# Nanobody swaps against the ancillary SecYEG translocon subunit

The target is the ancillary SecYEG translocon subunit from Betaproteobacteria.

Target sequence: MSDHHFEAEEVDRLKDWWKRHGNWVSMLFALGLLSIAGWRAWGWYEDKQAQEAAEIYDRVVIASAKADLQALKQESGSLFEQYPKTAYAPLAALLSAKQHAFAGDLKTTTTLLQWVVDKGKDEGLVAVARLRLAAALLEDGKADEALTVLDAMKSAKSAESFELSRLDRRGDALISLGRKEEAVKAWEEALEKSMDDPGWKQLLQIKRDHAASSPGKTS

Starting nanobody (VHH), numbered sequentially rather than by an antibody scheme: EVQLVESGGGLVQPGGSLRLSCAASGFTISSVSMGWFRQAPGQEREFVAWITGSRGLTYYSDSAKGRFTISRDNAKNTVYLQMNSLKPEDTGVYFCAKNDDYYFRLGPKLSWGQGTQVTVSS

Predicted complex (target, then binder):
Amino acid sequence: MSDHHFEAEEVDRLKDWWKRHGNWVSMLFALGLLSIAGWRAWGWYEDKQAQEAAEIYDRVVIASAKADLQALKQESGSLFEQYPKTAYAPLAALLSAKQHAFAGDLKTTTTLLQWVVDKGKDEGLVAVARLRLAAALLEDGKADEALTVLDAMKSAKSAESFELSRLDRRGDALISLGRKEEAVKAWEEALEKSMDDPGWKQLLQIKRDHAASSPGKTS
Amino acid sequence: EVQLVESGGGLVQPGGSLRLSCAASGFTISSVSMGWFRQAPGQEREFVAWITGSRGLTYYSDSAKGRFTISRDNAKNTVYLQMNSLKPEDTGVYFCAKNDDYYFRLGPKLSWGQGTQVTVSS
């Protein structure tokens, strides 16, 4: 009895609901689709930016492998200007800084490393740049500036991952400043860290012991 | 790429001298800390001498102090170990090492050459 009434009645209720709500439901659905399309288009644009930056970075890597400082400057310069916010820009700066250091150009090395420290967004890359900047400053006889750079690393979220290397270079900076007791303390703290390389452990022990003894000529 | 090539090892009588060379390629030695370790048969590698990239500070083991001198020639990209007053206990394989601060590596690590044999025989 009356199964057809039940089906017809439900269809009529659905039609009435649609007449009352159909326009704004359709508009909400259309807005949802446009929002998804906008989100997908933005993702595509970011991927395209990354692909273009990767192509320039590949040429930076090739120039670096050839030790071609002129090509390195040109290609990394293009990357800094066109895609400074991609991860490739600080990677190119680190690679360029390495090659200029190999060529003995400490000015360019320091400038590039400072750029990564100032503009880099990846805390891991910034920490690497700070360690290398401190090493370059120590080589240039600027141990006080190196110490300032190393101390700035303490507040970074990545600080624990770099603490062994930071303490070792902090000791090197302090010994260059004649602050032997503080250098011994920095290397003792470094020796408390877990390390897998027995040769490096021996080096830390030698540096700590040498600094703890009476002042002696090292050069 | 990065290479360390040792040379200058050999057989020498006690009291003699040798000069070991470590020719570096793929990097400039003036910016990198480098040095020498040795390994006697059946023993662990032990530190001998080290020269820093920063201002060229030198460090020696107790057994090397006063007898060995580490130096570098930046023009030839070469680190030297001058070994004087050699003793039989100095016998072993001498390895050149550098601090390996390669891209995005977080821990301390040394890079090694192949080694050169030094034999001091009575």
């Amino acid at each position: 009895m009356s199964d057809h009434h039940f089906e017809a009645e439900e269809v009529d209720r659905l039609k009435d609901w649609w007449k009352r709500h159909g326009n704004w439901v359709s508009m909400l659905f259309a807005l949802g689709l446009l929002s998804i399309a906008g989100w997908r288009a933005w993702g595509w644009y970011e991927d395209k930016q990354a692909q273009e930056a990767a192509e320039i970075y590949d040429r930076v890597v090739i120039a670096s492998a050839k030790a071609d400082l002129q090509a390195l400057k040109q290609e990394s310069g293009s990357l800094f200007e066109q895609y400074p916010k991609t991860a490739y820009a600080p990677l190119a700066a680190l690679l360029s800084a390495k090659q200029h250091a190999f060529a003995g150009d400490l000015k360019t090395t320091t400038t590039l490393l400072q750029w990564v420290v100032d503009k880099g967004k990846d805390e891991g890359l910034v920490a690497v740049a700070r360690l290398r900047l401190a090493a370059a400053l120590l080589e240039d006889g600027k141990a006080d500036e190196a110490l300032t750079v190393l101390d700035a690393m303490k507040s970074a979220k990545s600080a624990e991952s770099f603490e062994l290397s930071r303490l070792d270079r902090r000791g090197d900076a302090l010994i260059s400043l004649g602050r032997k007791e503080e250098a011994v303390k920095a290397w003792e703290e470094a020796l408390e860290k877990s390390m897998d390389d027995p040769g490096w452990k021996q080096l830390l022990q030698i540096k700590r012991d040498h600094a703890a003894s009476s002042p002696g000529k090292t050069s | 790429e990065v290479q360390l090539v040792e040379s200058g090892g050999g057989l020498v009588q006690p009291g003699g001298s040798l000069r070991l060379s470590c020719a570096a390629s793929g990097f400039t030695i003036s910016s990198v800390s480098m040095g020498w370790f040795r390994q006697a048969p059946g023993q662990e590698r032990e530190f001998v001498a080290w020269i820093t990239g920063s201002r060229g500070l030198t460090y020696y083991s107790d057994s090397a102090k006063g007898r060995f001198t580490i130096s570098r020639d930046n023009a030839k990209n070469t680190v030297y170990l001058q070994m004087n007053s050699l003793k039989p206990e100095d016998t072993g394989v001498y390895f050149c090492a550098k601090n390996d601060d390669y891209y995005f590596r977080l821990g301390p690590k040394l890079s090694w050459g192949q080694g050169t044999q030094v034999t001091v025989s009575s």

All structures and binding outcomes here are computed predictions, not measurements.

## 1. R55G + K109E

Put simply, R55G + K109E is predicted to make the binder stick far less tightly than its parent, the starting design. In the parent, R55 in CDR2 hydrogen-bonds to target S176, and K109 in CDR3 grazes target D197. The variant cannot be placed reliably on the target.

Glycine removes the hydrogen-bonding side chain, and glutamate may put a negative charge beside an aspartate. This variant alone cannot separate the two effects, and neither swap is kept.

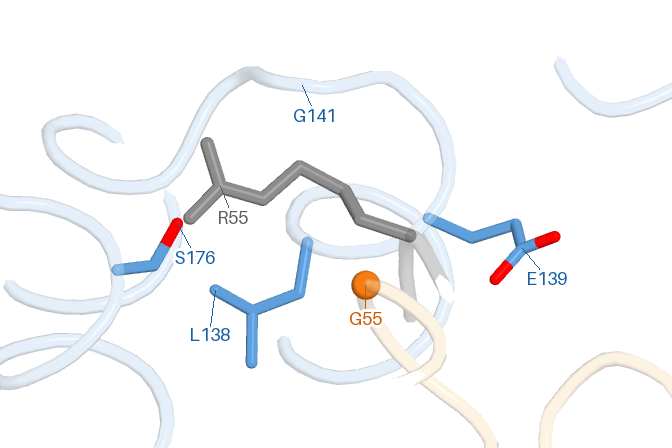
Binder swap R55G with target L138, E139, G141 and S176, showing the old side chain in gray, the new one in orange and target residues in blue. Dashes in these pictures mark polar contacts in a single prediction; some don't hold up in repeat predictions, and the text doesn't count them.

## 2. Y59W

In silico, Y59W should lower affinity sharply. The parent's Y59, in CDR2, rests against I206, K207 and H210 on a target helix, whereas the tryptophan variant has no dependable binding geometry. Tryptophan is still aromatic, but its larger ring system may not fit where tyrosine does. The parent stays.

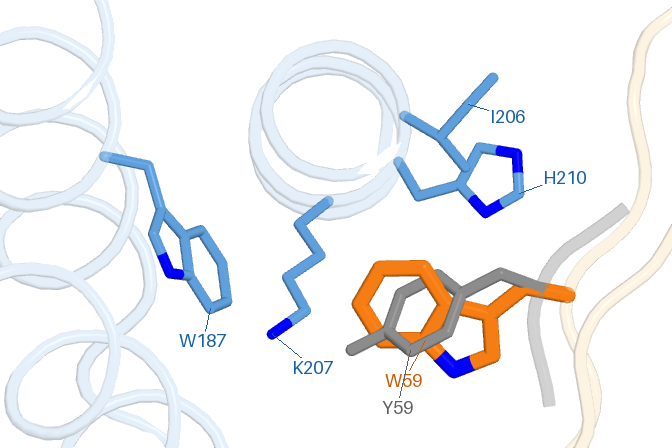
Binder swap Y59W with target W187, I206, K207 and H210.

## 3. Y59V + Y103S

If Y59V + Y103S is made, predicted binding is much poorer. Valine replaces the ring that lies against target I206, K207 and H210, and serine replaces a CDR3 tyrosine that only brushes target K98 and R132. No convincing complex emerges. Valine may be too short to cover the helix surface, although Y103S could share the blame. Both swaps are dropped.

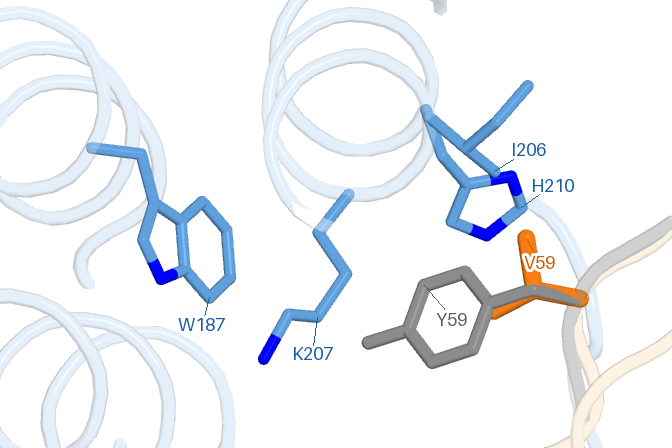
Binder swap Y59V with target W187, I206, K207 and H210, the variant overlaid on the parent's pose.

## 4. Y59W + P108I

Y59W + P108I is expected to loosen the binder's hold greatly. Besides the Y59 contact, it alters CDR3 where P108 nestles against target L164 and W200, and the variant's placement is uncertain. Y59W is already damaging alone, so this shows only that isoleucine at 108 does not rescue it. The parent is unchanged.

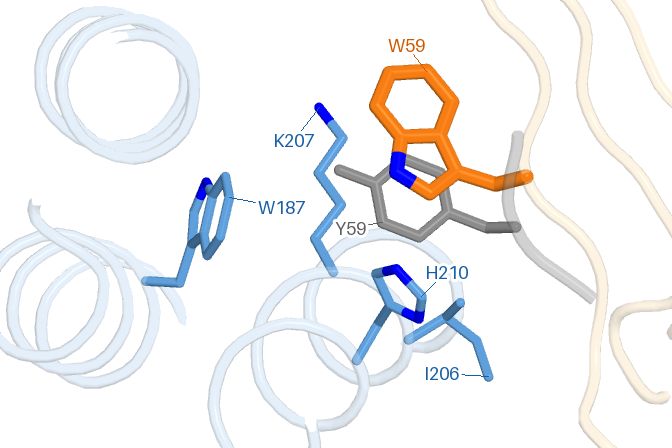
Binder swap Y59W, from the paired variant, with target W187, I206, K207 and H210.

## 5. G53A

In silico, G53A should leave affinity about where it is. Glycine and alanine at this CDR2 position both make only glancing contact with target E139. Elsewhere, binder R105 comes to lie against target F162, with no evident benefit. There seems to be room for a methyl group but little for it to do, and the swap is not carried forward.

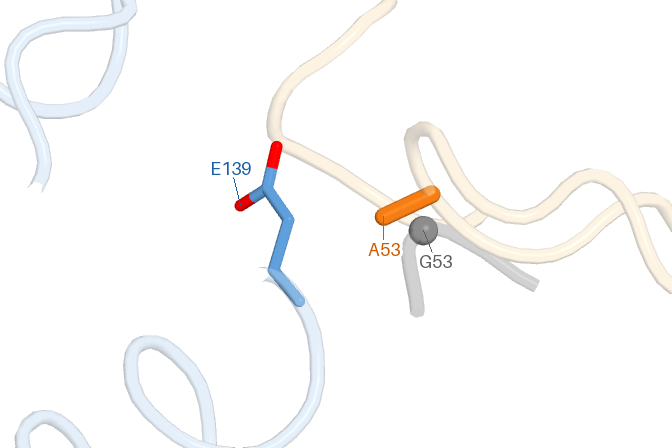
Binder swap G53A with target E139.

## 6. D101K

If D101K is made, binding is expected to be far poorer. The parent's D101, in CDR3, forms a salt bridge with target R169, and the lysine variant finds no reliable fit. Reversing the charge probably turns that attraction into repulsion. D101 stays.

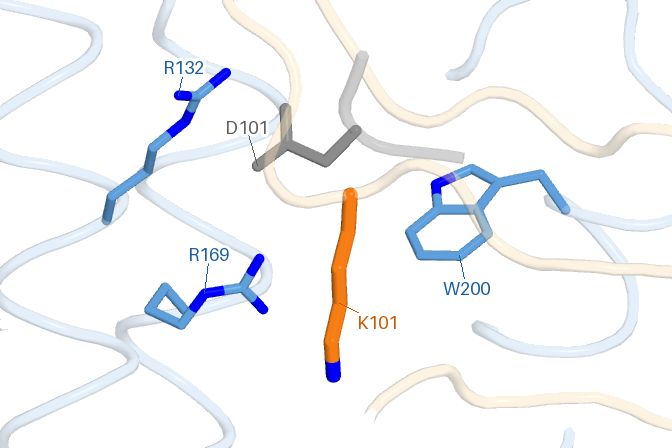
Binder swap D101K with target R132, R169 and W200.

## 7. R55G

Put simply, R55G alone is predicted to leave the binder sticking about as before. The hydrogen bond to target S176 disappears, and glycine makes no lasting contact. The binder shifts, however, bringing its L57 against target I175, which may offset the loss.

Since the arginine appears dispensable, the large drop in variant 1 points to K109E, either alone or in combination with R55G. The starting design remains the parent.

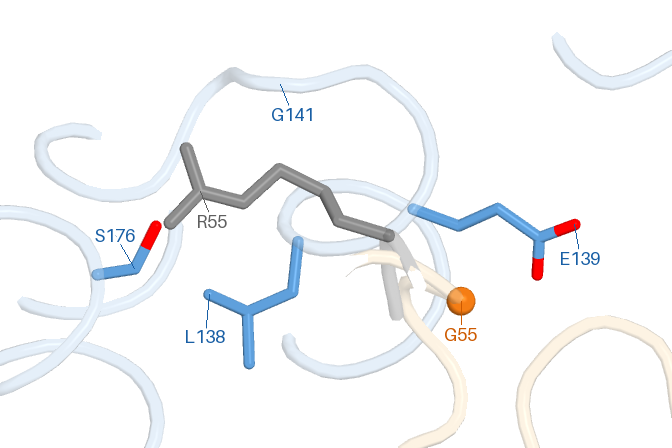
Binder swap R55G with target L138, E139, G141 and S176.

## 8. S31T + L106N

In silico, S31T + L106N should raise affinity substantially. In CDR3, L106 lies against target F162, whereas N106 sits against target D196 and hydrogen-bonds to it. In CDR1, S31 skims target F102, whereas T31 lightly touches target A101, G104, L106 and E139. The binder also repositions: its S54 gains a hydrogen bond to the backbone of target E139, and its F47 leaves target L203.

An amide is a natural hydrogen-bond donor for an aspartate, so N106 plausibly suits this acidic target loop. Neither swap is tested alone, though, so the credit belongs to the pair. This variant becomes the parent.

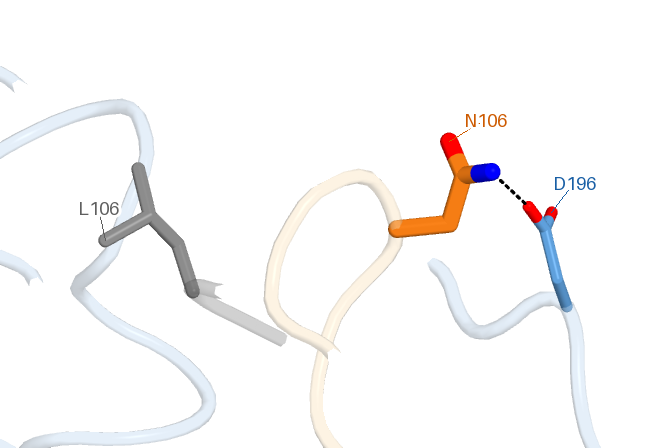
Binder swap L106N with target D196, the old binder overlaid on the new pose.

## 9. R55N + G107K

With R55N + G107K, modelled binding is poorer. The shorter N55 only grazes target S176, losing the arginine's hydrogen bond. In CDR3, G107 has faint contact with target L164 and S165, while K107 reaches target D196 and forms a salt bridge.

The pose shifts, and the new charge pair is not enough to give a net gain. Lysine may restrict a loop that relies on glycine's flexibility, but its effect cannot be separated from that of R55N. Neither swap is kept.

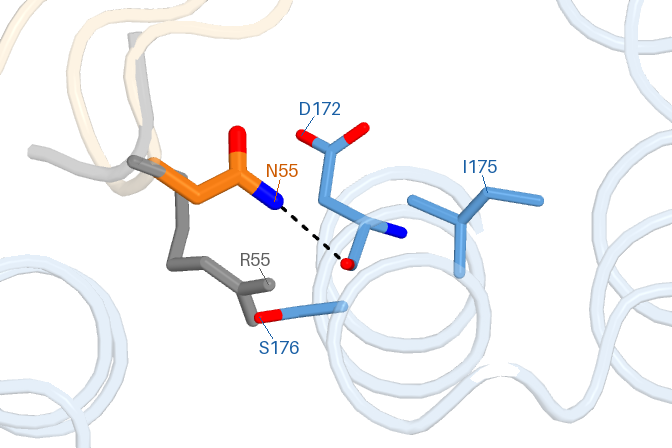
Binder swap R55N with target D172, I175 and S176, the old binder overlaid on the new pose.

## 10. Y59N

Y59N is predicted to make the binder stick far less tightly. Y59 still lies along target I206, K207 and H210 in this parent, and with asparagine there is no trustworthy placement. A small polar side chain now fares badly, as the larger tryptophan does, which suggests that the site favors tyrosine's particular size and shape. Y59 stays.

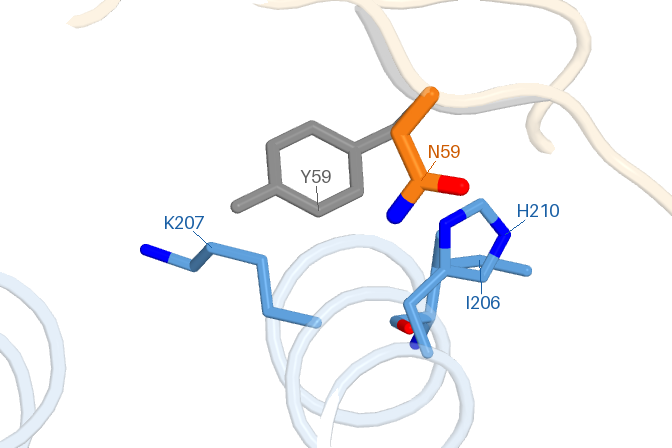
Binder swap Y59N with target I206, K207 and H210, the variant overlaid on the parent's pose.

## 11. T52L

In silico, T52L should lower affinity. Neither threonine nor leucine at this CDR2 position touches the target consistently, so the contacts do not explain the result. An indirect effect on loop shape is possible. The swap is dropped.

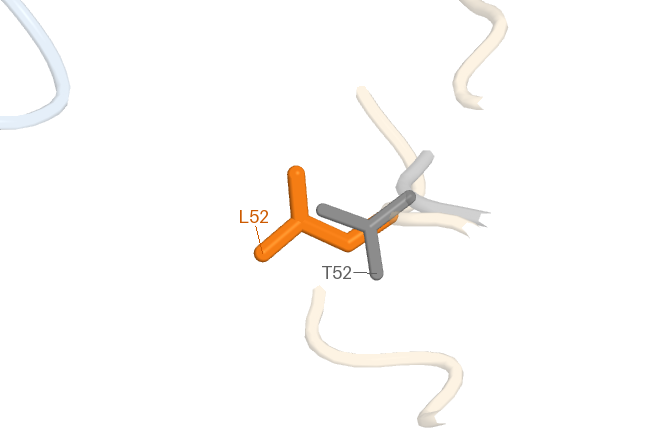
Binder swap T52L, with no target residue near enough to draw.

## 12. T28P

If T28P is made, binding is predicted to be better. In the parent, T28 in CDR1 hydrogen-bonds to the backbone of target F102 through both its backbone and its side chain. Proline gives up those bonds and fits against target A101 and F102.

As the pose adjusts, binder T31 settles onto target A135 and A136, and binder R55 trades its hydrogen bond with target S176 for one from its own backbone to target E139. Binder F27 loses its packing with target F102, and binder S54 its bond to the target E139 backbone. Proline's rigid, nonpolar ring may suit this hydrophobic patch and help position the loop. This variant becomes the parent.

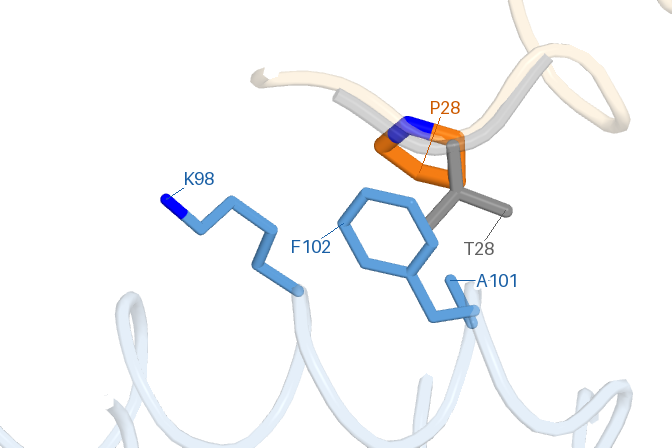
Binder swap T28P with target K98, A101 and F102, the old binder overlaid on the new pose.

## 13. S54A + Y102L

Put simply, S54A + Y102L is expected to make the binder stick more tightly. In CDR2, alanine sits against target L138 as serine does. In CDR3, Y102 has no stable partner, but L102 tucks against target V128, L131 and R132. The backbone of binder D101 also gains a hydrogen bond to target S165, while the binder's framework loses F37 packing and an R45 backbone hydrogen bond at target Q202.

Leucine plausibly matches a patch formed by aliphatic side chains and an arginine's hydrocarbon stem, although S54A may contribute too. Both swaps pass into the new parent.

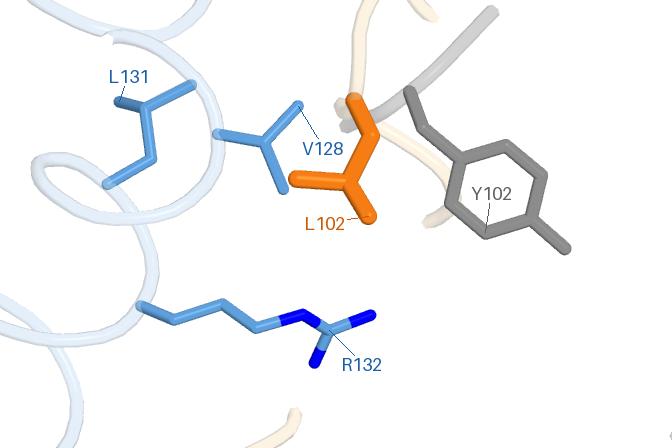
Binder swap Y102L with target V128, L131 and R132.

## 14. G26E

In silico, G26E should not appreciably alter affinity. Glycine and glutamate at this CDR1 position both just brush target K98 and F102. No salt bridge forms with the lysine, perhaps because the glutamate remains mostly in solvent. The parent keeps G26.

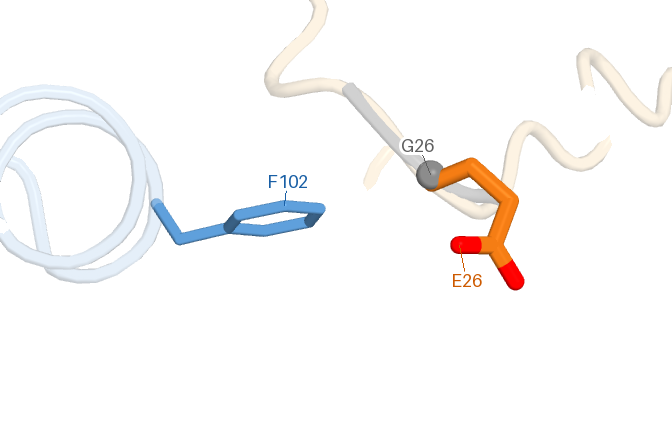
Binder swap G26E with target F102.

## 15. G53W

If G53W is made, computed binding is far poorer. G53 only skims target A135, L138 and E139, while W53 presses against target A134, A135, L138, R169 and D172 and hydrogen-bonds to D172. New hydrogen bonds also join the binder's T31 backbone to target R169 and its N99 to target D168.

However, binder S30 loses its packing against target E139, and binder T31 against target A135 and A136. Since alanine is tolerated here in an earlier parent, the likely problem is bulk, which may pry CDR1 from its seat. The swap is dropped despite its added contacts.

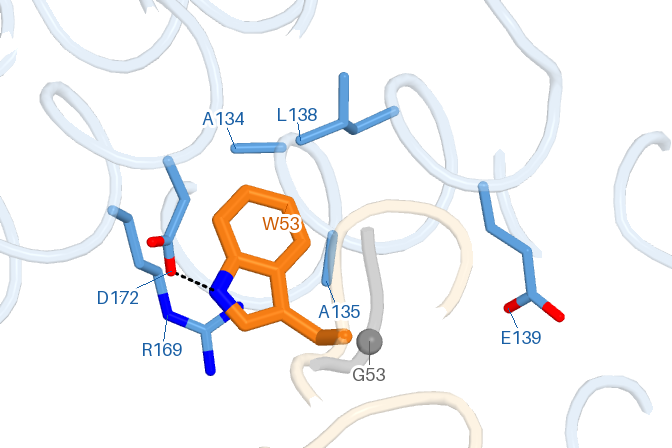
Binder swap G53W with target A134, A135, L138, E139, R169 and D172.

## Final design

The best design is variant 13, which carries T28P + S31T + S54A + Y102L + L106N. It is predicted to bind far better than the starting design, with a confidently modelled interface.

Final sequence: EVQLVESGGGLVQPGGSLRLSCAASGFPISTVSMGWFRQAPGQEREFVAWITGARGLTYYSDSAKGRFTISRDNAKNTVYLQMNSLKPEDTGVYFCAKNDDLYFRNGPKLSWGQGTQVTVSS

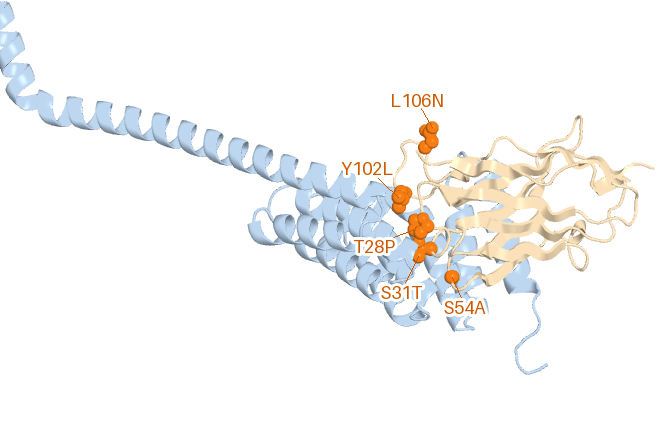
The final complex, with the target in pale blue, the binder in pale orange and side chains that differ from the start as orange spheres.

## What this target wants

The predictions favor keeping two binder anchors: tyrosine at 59, against target K207 and H210, and aspartate at 101, paired with target R169. Binder F37, F47, W50, P108 and L110 also cover the helix running through target G199 to I206, although none is tested alone.

On the target's other helices, the predictions favor compact or aliphatic side chains: binder P28 at target A101 and F102, binder T31 at target A135 and A136, binder A54 at target L138, and binder L102 at target V128, L131 and R132. The acidic target loop at D196 and D197 appears to suit binder N106 and K109. Among the swaps kept, only T28P shows its benefit in isolation.

The binder swaps to avoid are replacements of Y59, lysine at 101, tryptophan at 53, leucine at 52, the R55N + G107K pair and probably an acidic residue at 109. The predictions favor side chains that fit the existing surface over those that add contacts at their neighbors' expense.